Variants of a Nanobody Against a Bacteriocin Immunity Protein

The target was a bacteriocin immunity protein from Lactiplantibacillus.

Target sequence: MDEEAEYFFQLIDQAYAENLENQPSGYKKCLLKAATDLCNGKSVIKVATDIYLTCQKDCIVPMGLPPKNRMLHGFIHDKLKSLSQKELRNLNIGHGLIATHFTFGPFL

Starting nanobody, numbered sequentially along the chain: QLQLVESGGGLVQAGGSMRLSCAASGSISGLAMGWHRQAPGKQRELVAAITSGGTYYDDSVKGRFTISRDNTKNTVYLQMNSLKVEDTAVYYCARTFSSDGTPLYWGQGTQVTVSS

Predicted structure:
């Protein structure tokens, strides 16, 4: 894995280790799948997108996220925020700024 | 994901030694790897892990087991010394989280049987 992928994996690893009992059971499975996908060579952008879309679908409880999980979601937000509108459409992320405002506002 | 193939298991007398090998289908450099075991009637448990930050051992094997890696051979080892009957289990090699050793995926396992 390259340097960014290794950093992202470490964020997922640290987030997975925190107490997530107040989150939907699918969230921890999502983190496990994300780490596995990185190990298999899936790109940082695609894995960040997968976590992002899963969090929207499974209604993750933002105010219940422990510190390492908040760091993880900060990384995901920054990574996806840096994408152009065309890149966001190609990844099936909703409207860029509207989706970012709706989805990332409560986490930051 | 890497394919992981364990080998080196078998029958050994109590007090004896055995080395397990885990051959990976690709590079393991920088990866957190671990050995888990499942004794008859018990849940699978982490035995040892090796990360970039160091090694971890379950209290039941500290001082007797040593995990190591050879990145040029894409192989992880578990050296088991002073074996006890309670070490009898199927041993699995796994790619793990470094934070707590939670397995991401593992191989098919190798049987270790320690006779008195």
């Amino acid at each position: 894995m390259d340097e960014e992928a290794e950093y992202f994996f470490q964020l997922i690893d640290q987030a997975y280790a925190e107490n997530l009992e107040n989150q939907p059971s699918g969230y921890k499975k999502c983190l496990l799948k994300a780490a596995t996908d990185l190990c298999n060579g899936k790109s940082v952008i695609k894995v960040a997108t997968d976590i992002y879309l899963t969090c929207q679908k499974d209604c993750i409880v933002p105010m219940g996220l422990p510190p390492k999980n908040r760091m993880l979601h900060g990384f995901i937000h920054d990574k996806l925020k840096s994408l152009s509108q065309k890149e966001l459409r190609n990844l099936n992320i909703g409207h860029g700024l509207i989706a970012t405002h709706f989805t990332f506002g409560p986490f930051l | 994901q890497l394919q992981l193939v364990e080998s080196g298991g078998g029958l050994v007398q109590a007090g004896g030694s055995m080395r397990l090998s885990c051959a990976a289908s690709g590079s393991i450099s920088g990866l957190a790897m671990g050995w888990h075991r499942q004794a008859p009637g018990k849940q699978r448990e982490l035995v040892a892990a090796i990360t970039s930050g160091g090694t971890y051992y379950d209290d039941s094997v500290k001082g007797r087991f040593t995990i190591s890696r050879d990145n040029t051979k894409n192989t992880v080892y578990l050296q088991m010394n002073s074996l006890k009957v309670e070490d009898t289990a199927v041993y699995y090699c796994a790619r793990t989280f470094s934070s707590d050793g939670t397995p991401l995926y593992w191989g098919q396992g190798t049987q270790v049987t320690v006779s008195s």

All structures and effects on binding were computed rather than measured.

The first design changed the nanobody's serine 99 to lysine and threonine 102 to tyrosine, and predicted affinity fell. Both replacements put larger side chains into CDR3, the third complementarity-determining loop. Neither this variant nor the starting nanobody could be placed reliably on the target, so no contact could account for the loss.

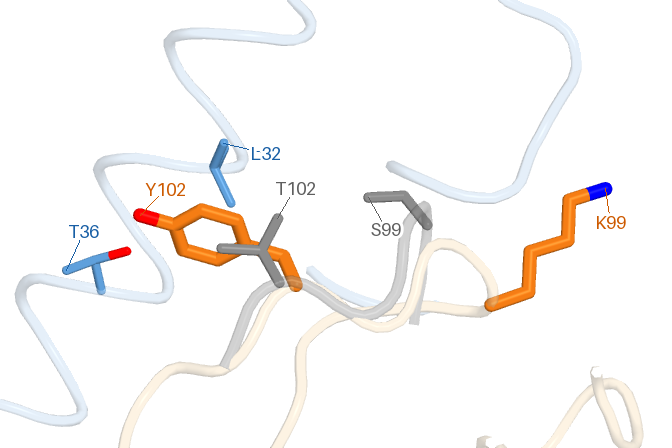
Serine 99 to lysine and threonine 102 to tyrosine, overlaid with old side chains in gray, new ones in orange, and target Leu32 and Thr36 in blue. Dashes in these pictures mark polar contacts in a single prediction; the text goes by what most predictions agree on, which may be fewer bonds.

Changing threonine 102 to valine and leucine 104 to alanine in the starting nanobody also lowered predicted affinity. CDR3 lost a hydroxyl group at one position and most of a hydrophobic side chain at the other. The binding geometry remained uncertain, and the two effects could not be separated.

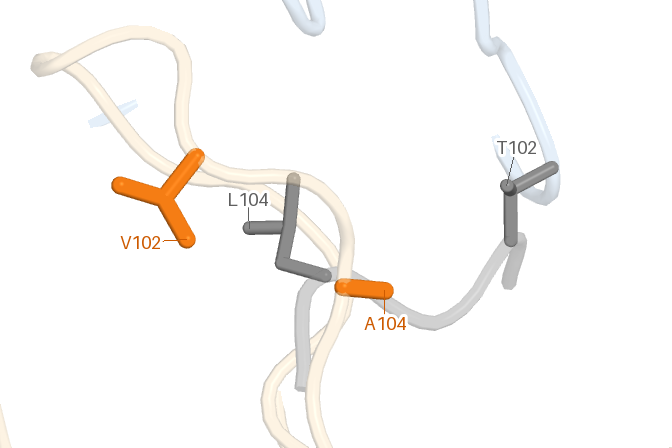
Threonine 102 to valine and leucine 104 to alanine, with no target residue close enough to show.

The third design changed only threonine 102 to glycine, and its predicted affinity fell below that of the start. Glycine allows a loop more freedom, which can make it costlier to order on binding, but there were no dependable contacts against which to check this idea.

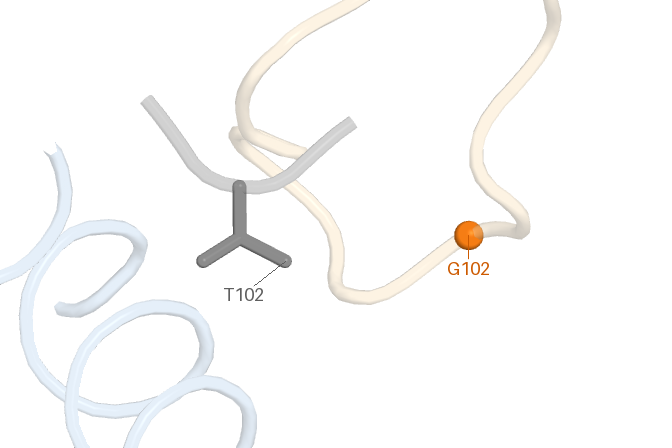
Threonine 102 to glycine, with no target residue in range.

With leucine 31 changed to isoleucine in CDR1, predicted affinity rose. The replacement moved the side chain's branch point closer to the backbone. The nanobody now took a defined position on the target, yet its Ile31 made no consistent contact there, so any benefit was probably indirect, perhaps through loop shape. This became the best design so far, and Ile31 was carried forward.

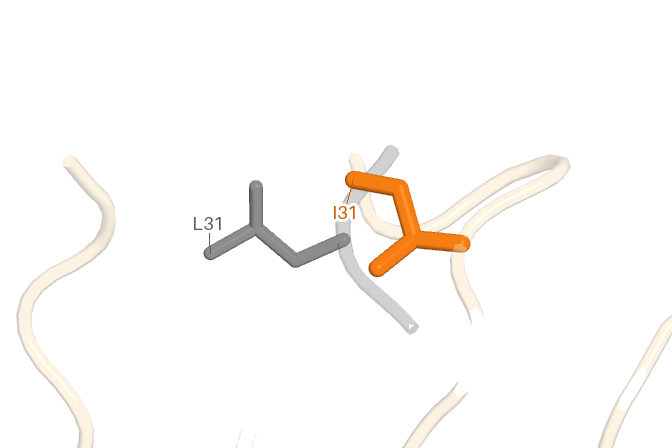
Leucine 31 to isoleucine, with no target residue near enough to draw.

The next design changed phenylalanine 97 to asparagine and serine 99 to methionine, both in CDR3, and predicted affinity fell sharply. In the best design so far, Phe97 lay against target Asp13, Tyr16, Leu32 and Ala35, while Ser99 rested on target Ala17. The variant had no reliable placement. A small polar amide would be a poor substitute for a ring on that largely nonpolar patch, although the longer methionine may also have interfered.

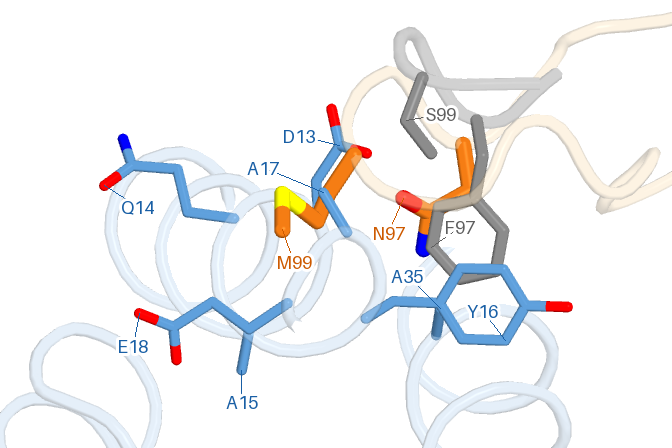
Phenylalanine 97 to asparagine and serine 99 to methionine, overlaid on the earlier pose near target Asp13, Tyr16, Ala17 and Ala35.

Changing proline 103 to alanine and leucine 104 to alanine brought a large rise in predicted affinity. In CDR3, Pro103 had made no steady contact, and Ala103 only grazed target Leu32. Ala104 kept the leucine's contacts with target Phe9 and Ala35, and its backbone gained a hydrogen bond to target Thr36. Elsewhere, the nanobody's Phe97 now reached target Phe9, and its framework residue Leu2 settled against target Cys39, with a hydrogen bond between their backbones. A smaller side chain and release from proline's rigid ring may together have let the nanobody sit closer. Both alanines joined Ile31 in the new best design so far.

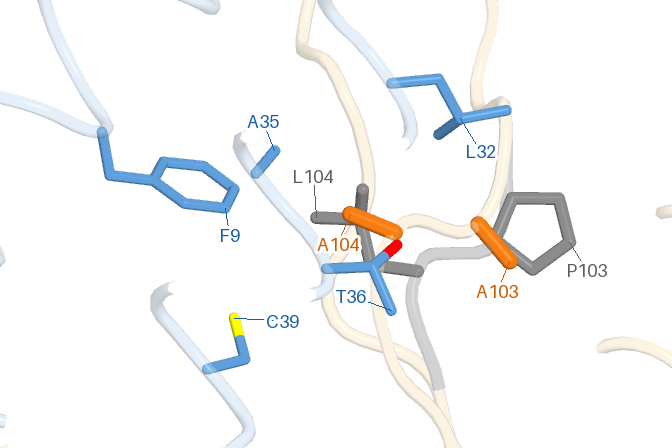
Proline 103 to alanine and leucine 104 to alanine, with target Phe9, Leu32, Ala35, Thr36 and Cys39.

When phenylalanine 97 alone was changed to valine, predicted affinity fell steeply. The ring had spanned target Phe9, Ile12, Asp13, Tyr16, Leu32 and Ala35, all in helices, and without it the complex could not be modelled confidently. Valine is hydrophobic too, so the site appeared to require the size and shape of phenylalanine as well as its nonpolar character.

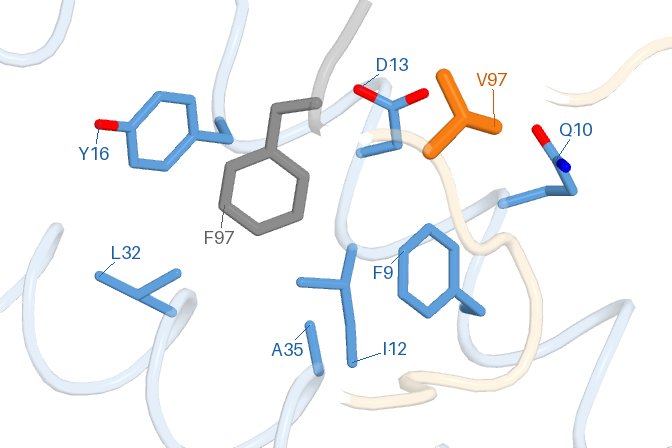
Phenylalanine 97 to valine, overlaid on the earlier pose among target Phe9, Ile12, Asp13, Tyr16, Leu32 and Ala35.

The eighth design changed arginine 95 to alanine and tyrosine 105 to serine, and predicted affinity dropped far below that of the best design so far. At one end of CDR3, Arg95 had formed a salt bridge with target Glu6 and leaned on target Phe9. At the other, Tyr105 had covered target Cys39 and Asn40. The variant lacked a clear binding geometry. Neither short side chain seemed likely to reach those partners, but their shares of the loss were unknown.

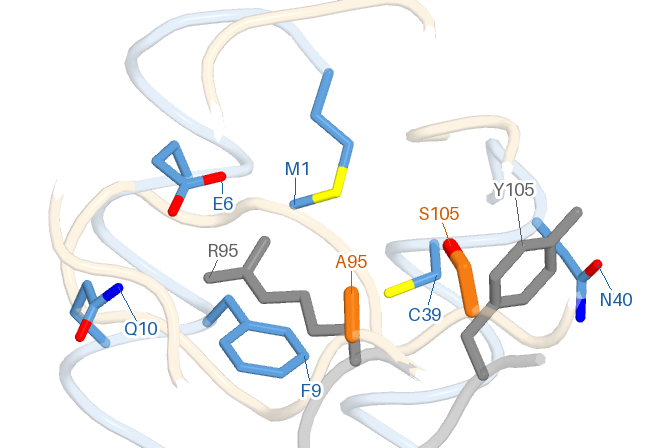
Arginine 95 to alanine and tyrosine 105 to serine, overlaid on the earlier pose with target Glu6, Phe9, Cys39 and Asn40.

Isoleucine 31 to phenylalanine, combined with phenylalanine 97 to aspartate, caused a large fall in predicted affinity. The nanobody's Ile31 had only brushed target Glu6 and Gln10, whereas its Phe97 had been central to the interface. No dependable placement survived. Aspartate would remove the ring's packing and bring a negative charge near target Asp13, a plausible cause, though added bulk in CDR1 could have contributed.

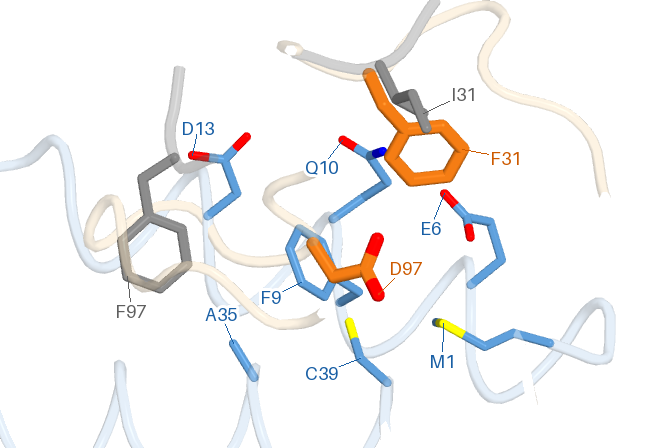
Isoleucine 31 to phenylalanine and phenylalanine 97 to aspartate, overlaid on the earlier pose with target Glu6, Phe9, Gln10 and Asp13.

The tenth design changed aspartate 100 to methionine and returned alanine 104 to leucine. Predicted affinity fell markedly. The nanobody's Asp100 had scarcely met target Tyr16, while its Ala104 had fitted against target Phe9 and Ala35 and bonded through its backbone to Thr36. The variant's position was uncertain. The result was consistent with leucine obstructing a close approach, but the methionine prevented a firm assignment.

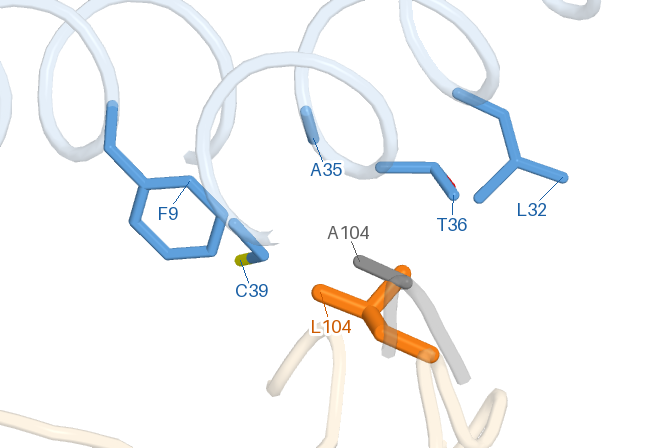
Alanine 104 to leucine, with target Phe9, Leu32, Ala35, Thr36 and Cys39.

Changing glycine 30 to tyrosine in CDR1 left predicted affinity essentially unchanged. Glycine and tyrosine alike made only glancing contact with target Gln10. The position apparently had room for a large ring but offered it little to pack against, and the best design so far kept Gly30.

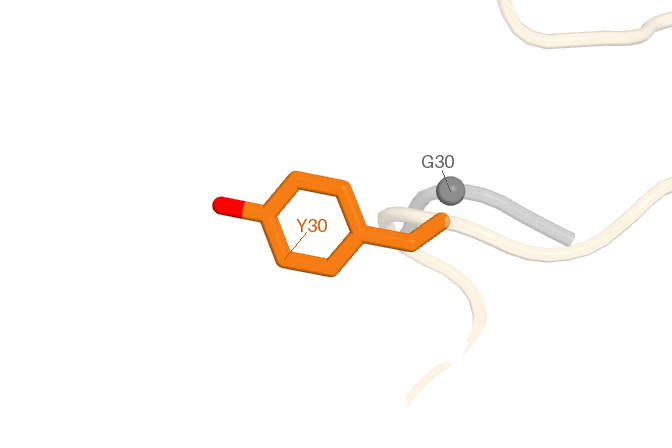
Glycine 30 to tyrosine, with no target residue close enough to show.

The twelfth design changed phenylalanine 97 to tryptophan, and predicted affinity fell by a wide margin. Phenylalanine had nestled among target residues including Phe9, Tyr16 and Leu32, whereas the tryptophan variant could not be positioned with confidence. Its double ring was probably too large for the space. Taken with the valine result, this suggested a site that discriminated against both smaller and larger side chains.

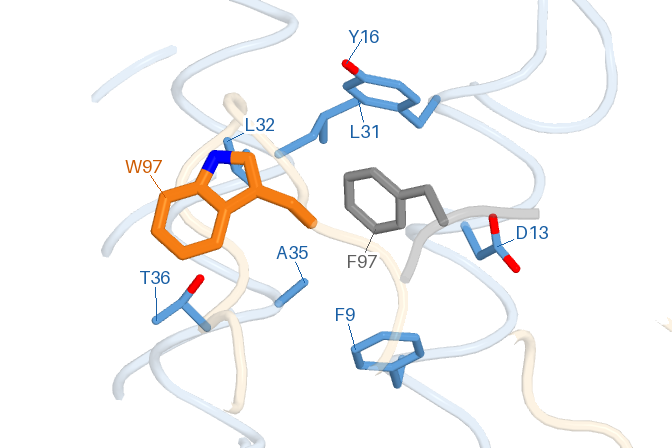
Phenylalanine 97 to tryptophan, overlaid on the earlier pose among target Phe9, Asp13, Tyr16, Leu32 and Ala35.

After isoleucine 31 was changed to histidine and aspartate 100 to leucine, predicted affinity fell sharply. The original residues had only light contacts, the first with target Glu6 and Gln10 and the second with target Tyr16, yet the variant lost its defined placement. Those contacts did not explain so large an effect. One or both residues may have helped to shape the loops.

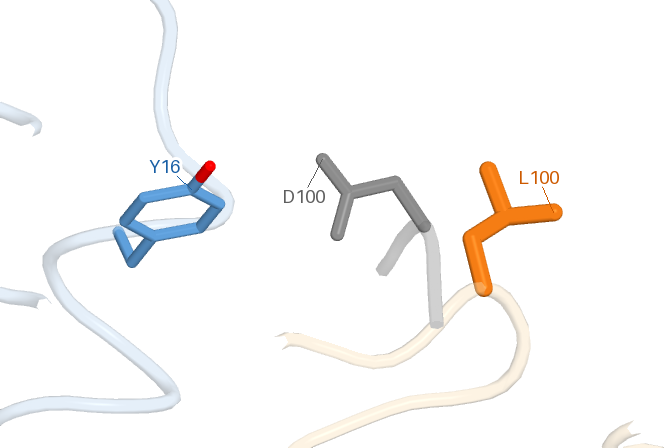
Aspartate 100 to leucine, overlaid on the earlier pose beside target Tyr16.

The single replacement of serine 99 to glycine produced a steep fall in predicted affinity. The serine had sat against target Ala17, and the glycine variant gave no trustworthy model of the complex. Removing even this small side chain may have both cost a contact and loosened CDR3.

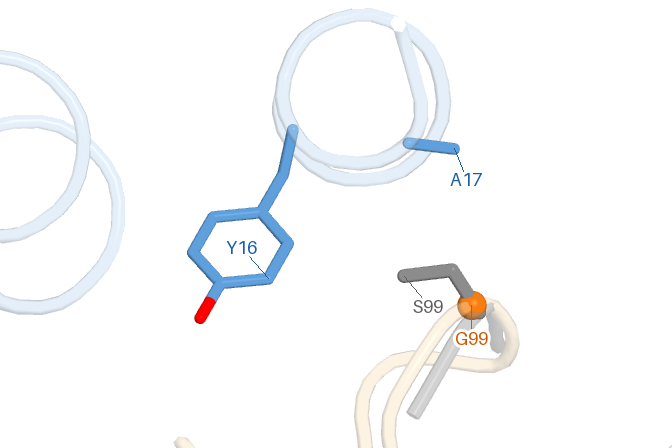
Serine 99 to glycine, overlaid on the earlier pose beside target Tyr16 and Ala17.

Another design changed serine 98 to asparagine and threonine 102 to valine, and its predicted affinity was much lower. The nanobody's Ser98 had hydrogen-bonded to target Asp13 through both backbone and side chain, and its Thr102 had lain against target Leu32. The new contacts could not be determined. Asparagine may have been too long to preserve the bonding geometry, while valine kept threonine's shape but lacked its hydroxyl. Either could have mattered.

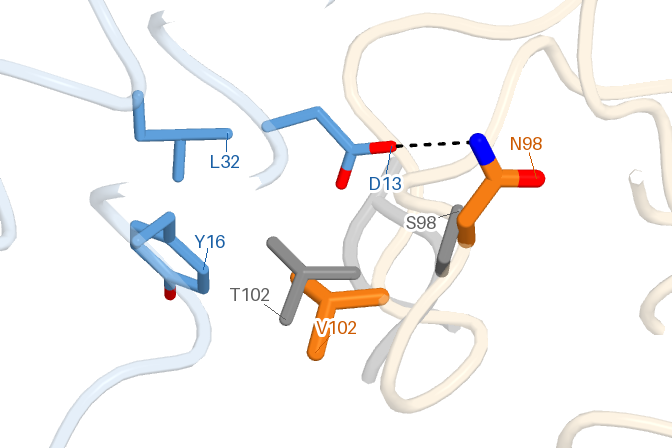
Serine 98 to asparagine and threonine 102 to valine, with target Asp13, Tyr16 and Leu32.

With glycine 30 changed to asparagine and arginine 95 to histidine, predicted affinity fell greatly. The nanobody's Gly30 had only skimmed target Gln10, whereas its Arg95 had engaged target Glu6 and Phe9. The variant had no settled position. Histidine, shorter and mostly uncharged at neutral pH, would struggle to keep the salt bridge. It was the likelier cause, since position 30 had tolerated tyrosine, but it was not tested alone.

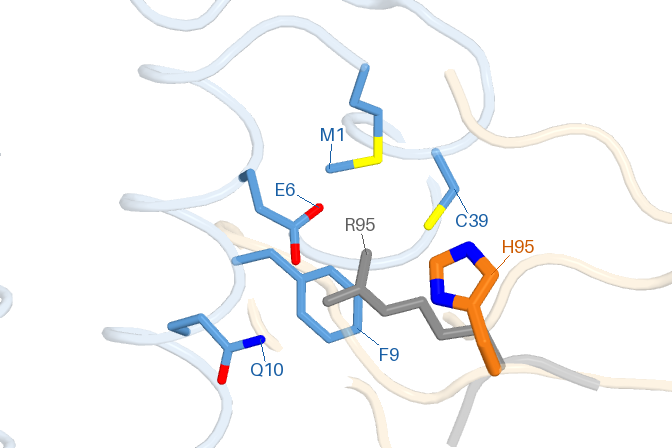
Arginine 95 to histidine, overlaid on the earlier pose near target Glu6, Phe9 and Gln10.

The best design overall was the sixth, which carried leucine 31 to isoleucine, proline 103 to alanine and leucine 104 to alanine. Its predicted affinity was far above that of the start, and its interface was modelled with confidence.

Final sequence: QLQLVESGGGLVQAGGSMRLSCAASGSISGIAMGWHRQAPGKQRELVAAITSGGTYYDDSVKGRFTISRDNTKNTVYLQMNSLKVEDTAVYYCARTFSSDGTAAYWGQGTQVTVSS

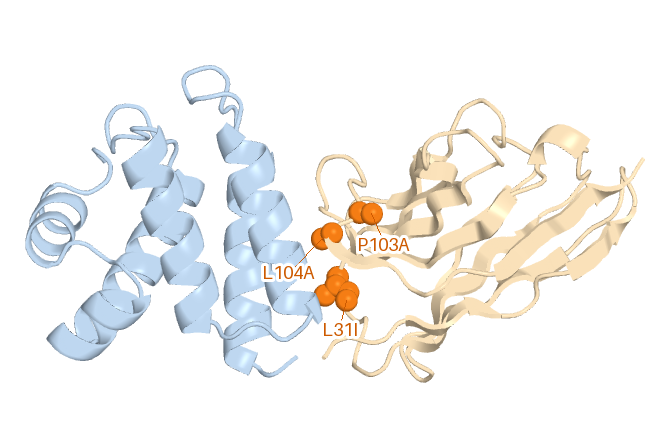
The whole final complex, with the target in pale blue, the nanobody in pale orange and the side chains that differ from the start as orange spheres.

The predictions favored a binder that laid CDR3 across the target's helices, centered on a phenylalanine at position 97 among target Phe9, Ile12, Asp13, Tyr16, Leu32 and Ala35. Around it, they favored a long, positive side chain at 95 for target Glu6, a small hydrogen-bond donor at 98 for target Asp13, serine at 99 against target Ala17, threonine at 102 against target Leu32, and an aromatic ring at 105 over target Cys39 and Asn40. Alanines at 103 and 104 accompanied backbone hydrogen bonds from binder positions 104 and 2 to target Thr36 and Cys39, respectively. Several of these preferences rested on paired replacements and were correspondingly less certain. In CDR1, isoleucine was preferred to leucine at 31, and bulk at 30 added nothing. The predictions argued against resizing Phe97 or making it polar, shortening Arg95 and Tyr105, putting glycine at 99 or 102, and assuming that lightly contacting residues such as Ile31 and Asp100 were free to change.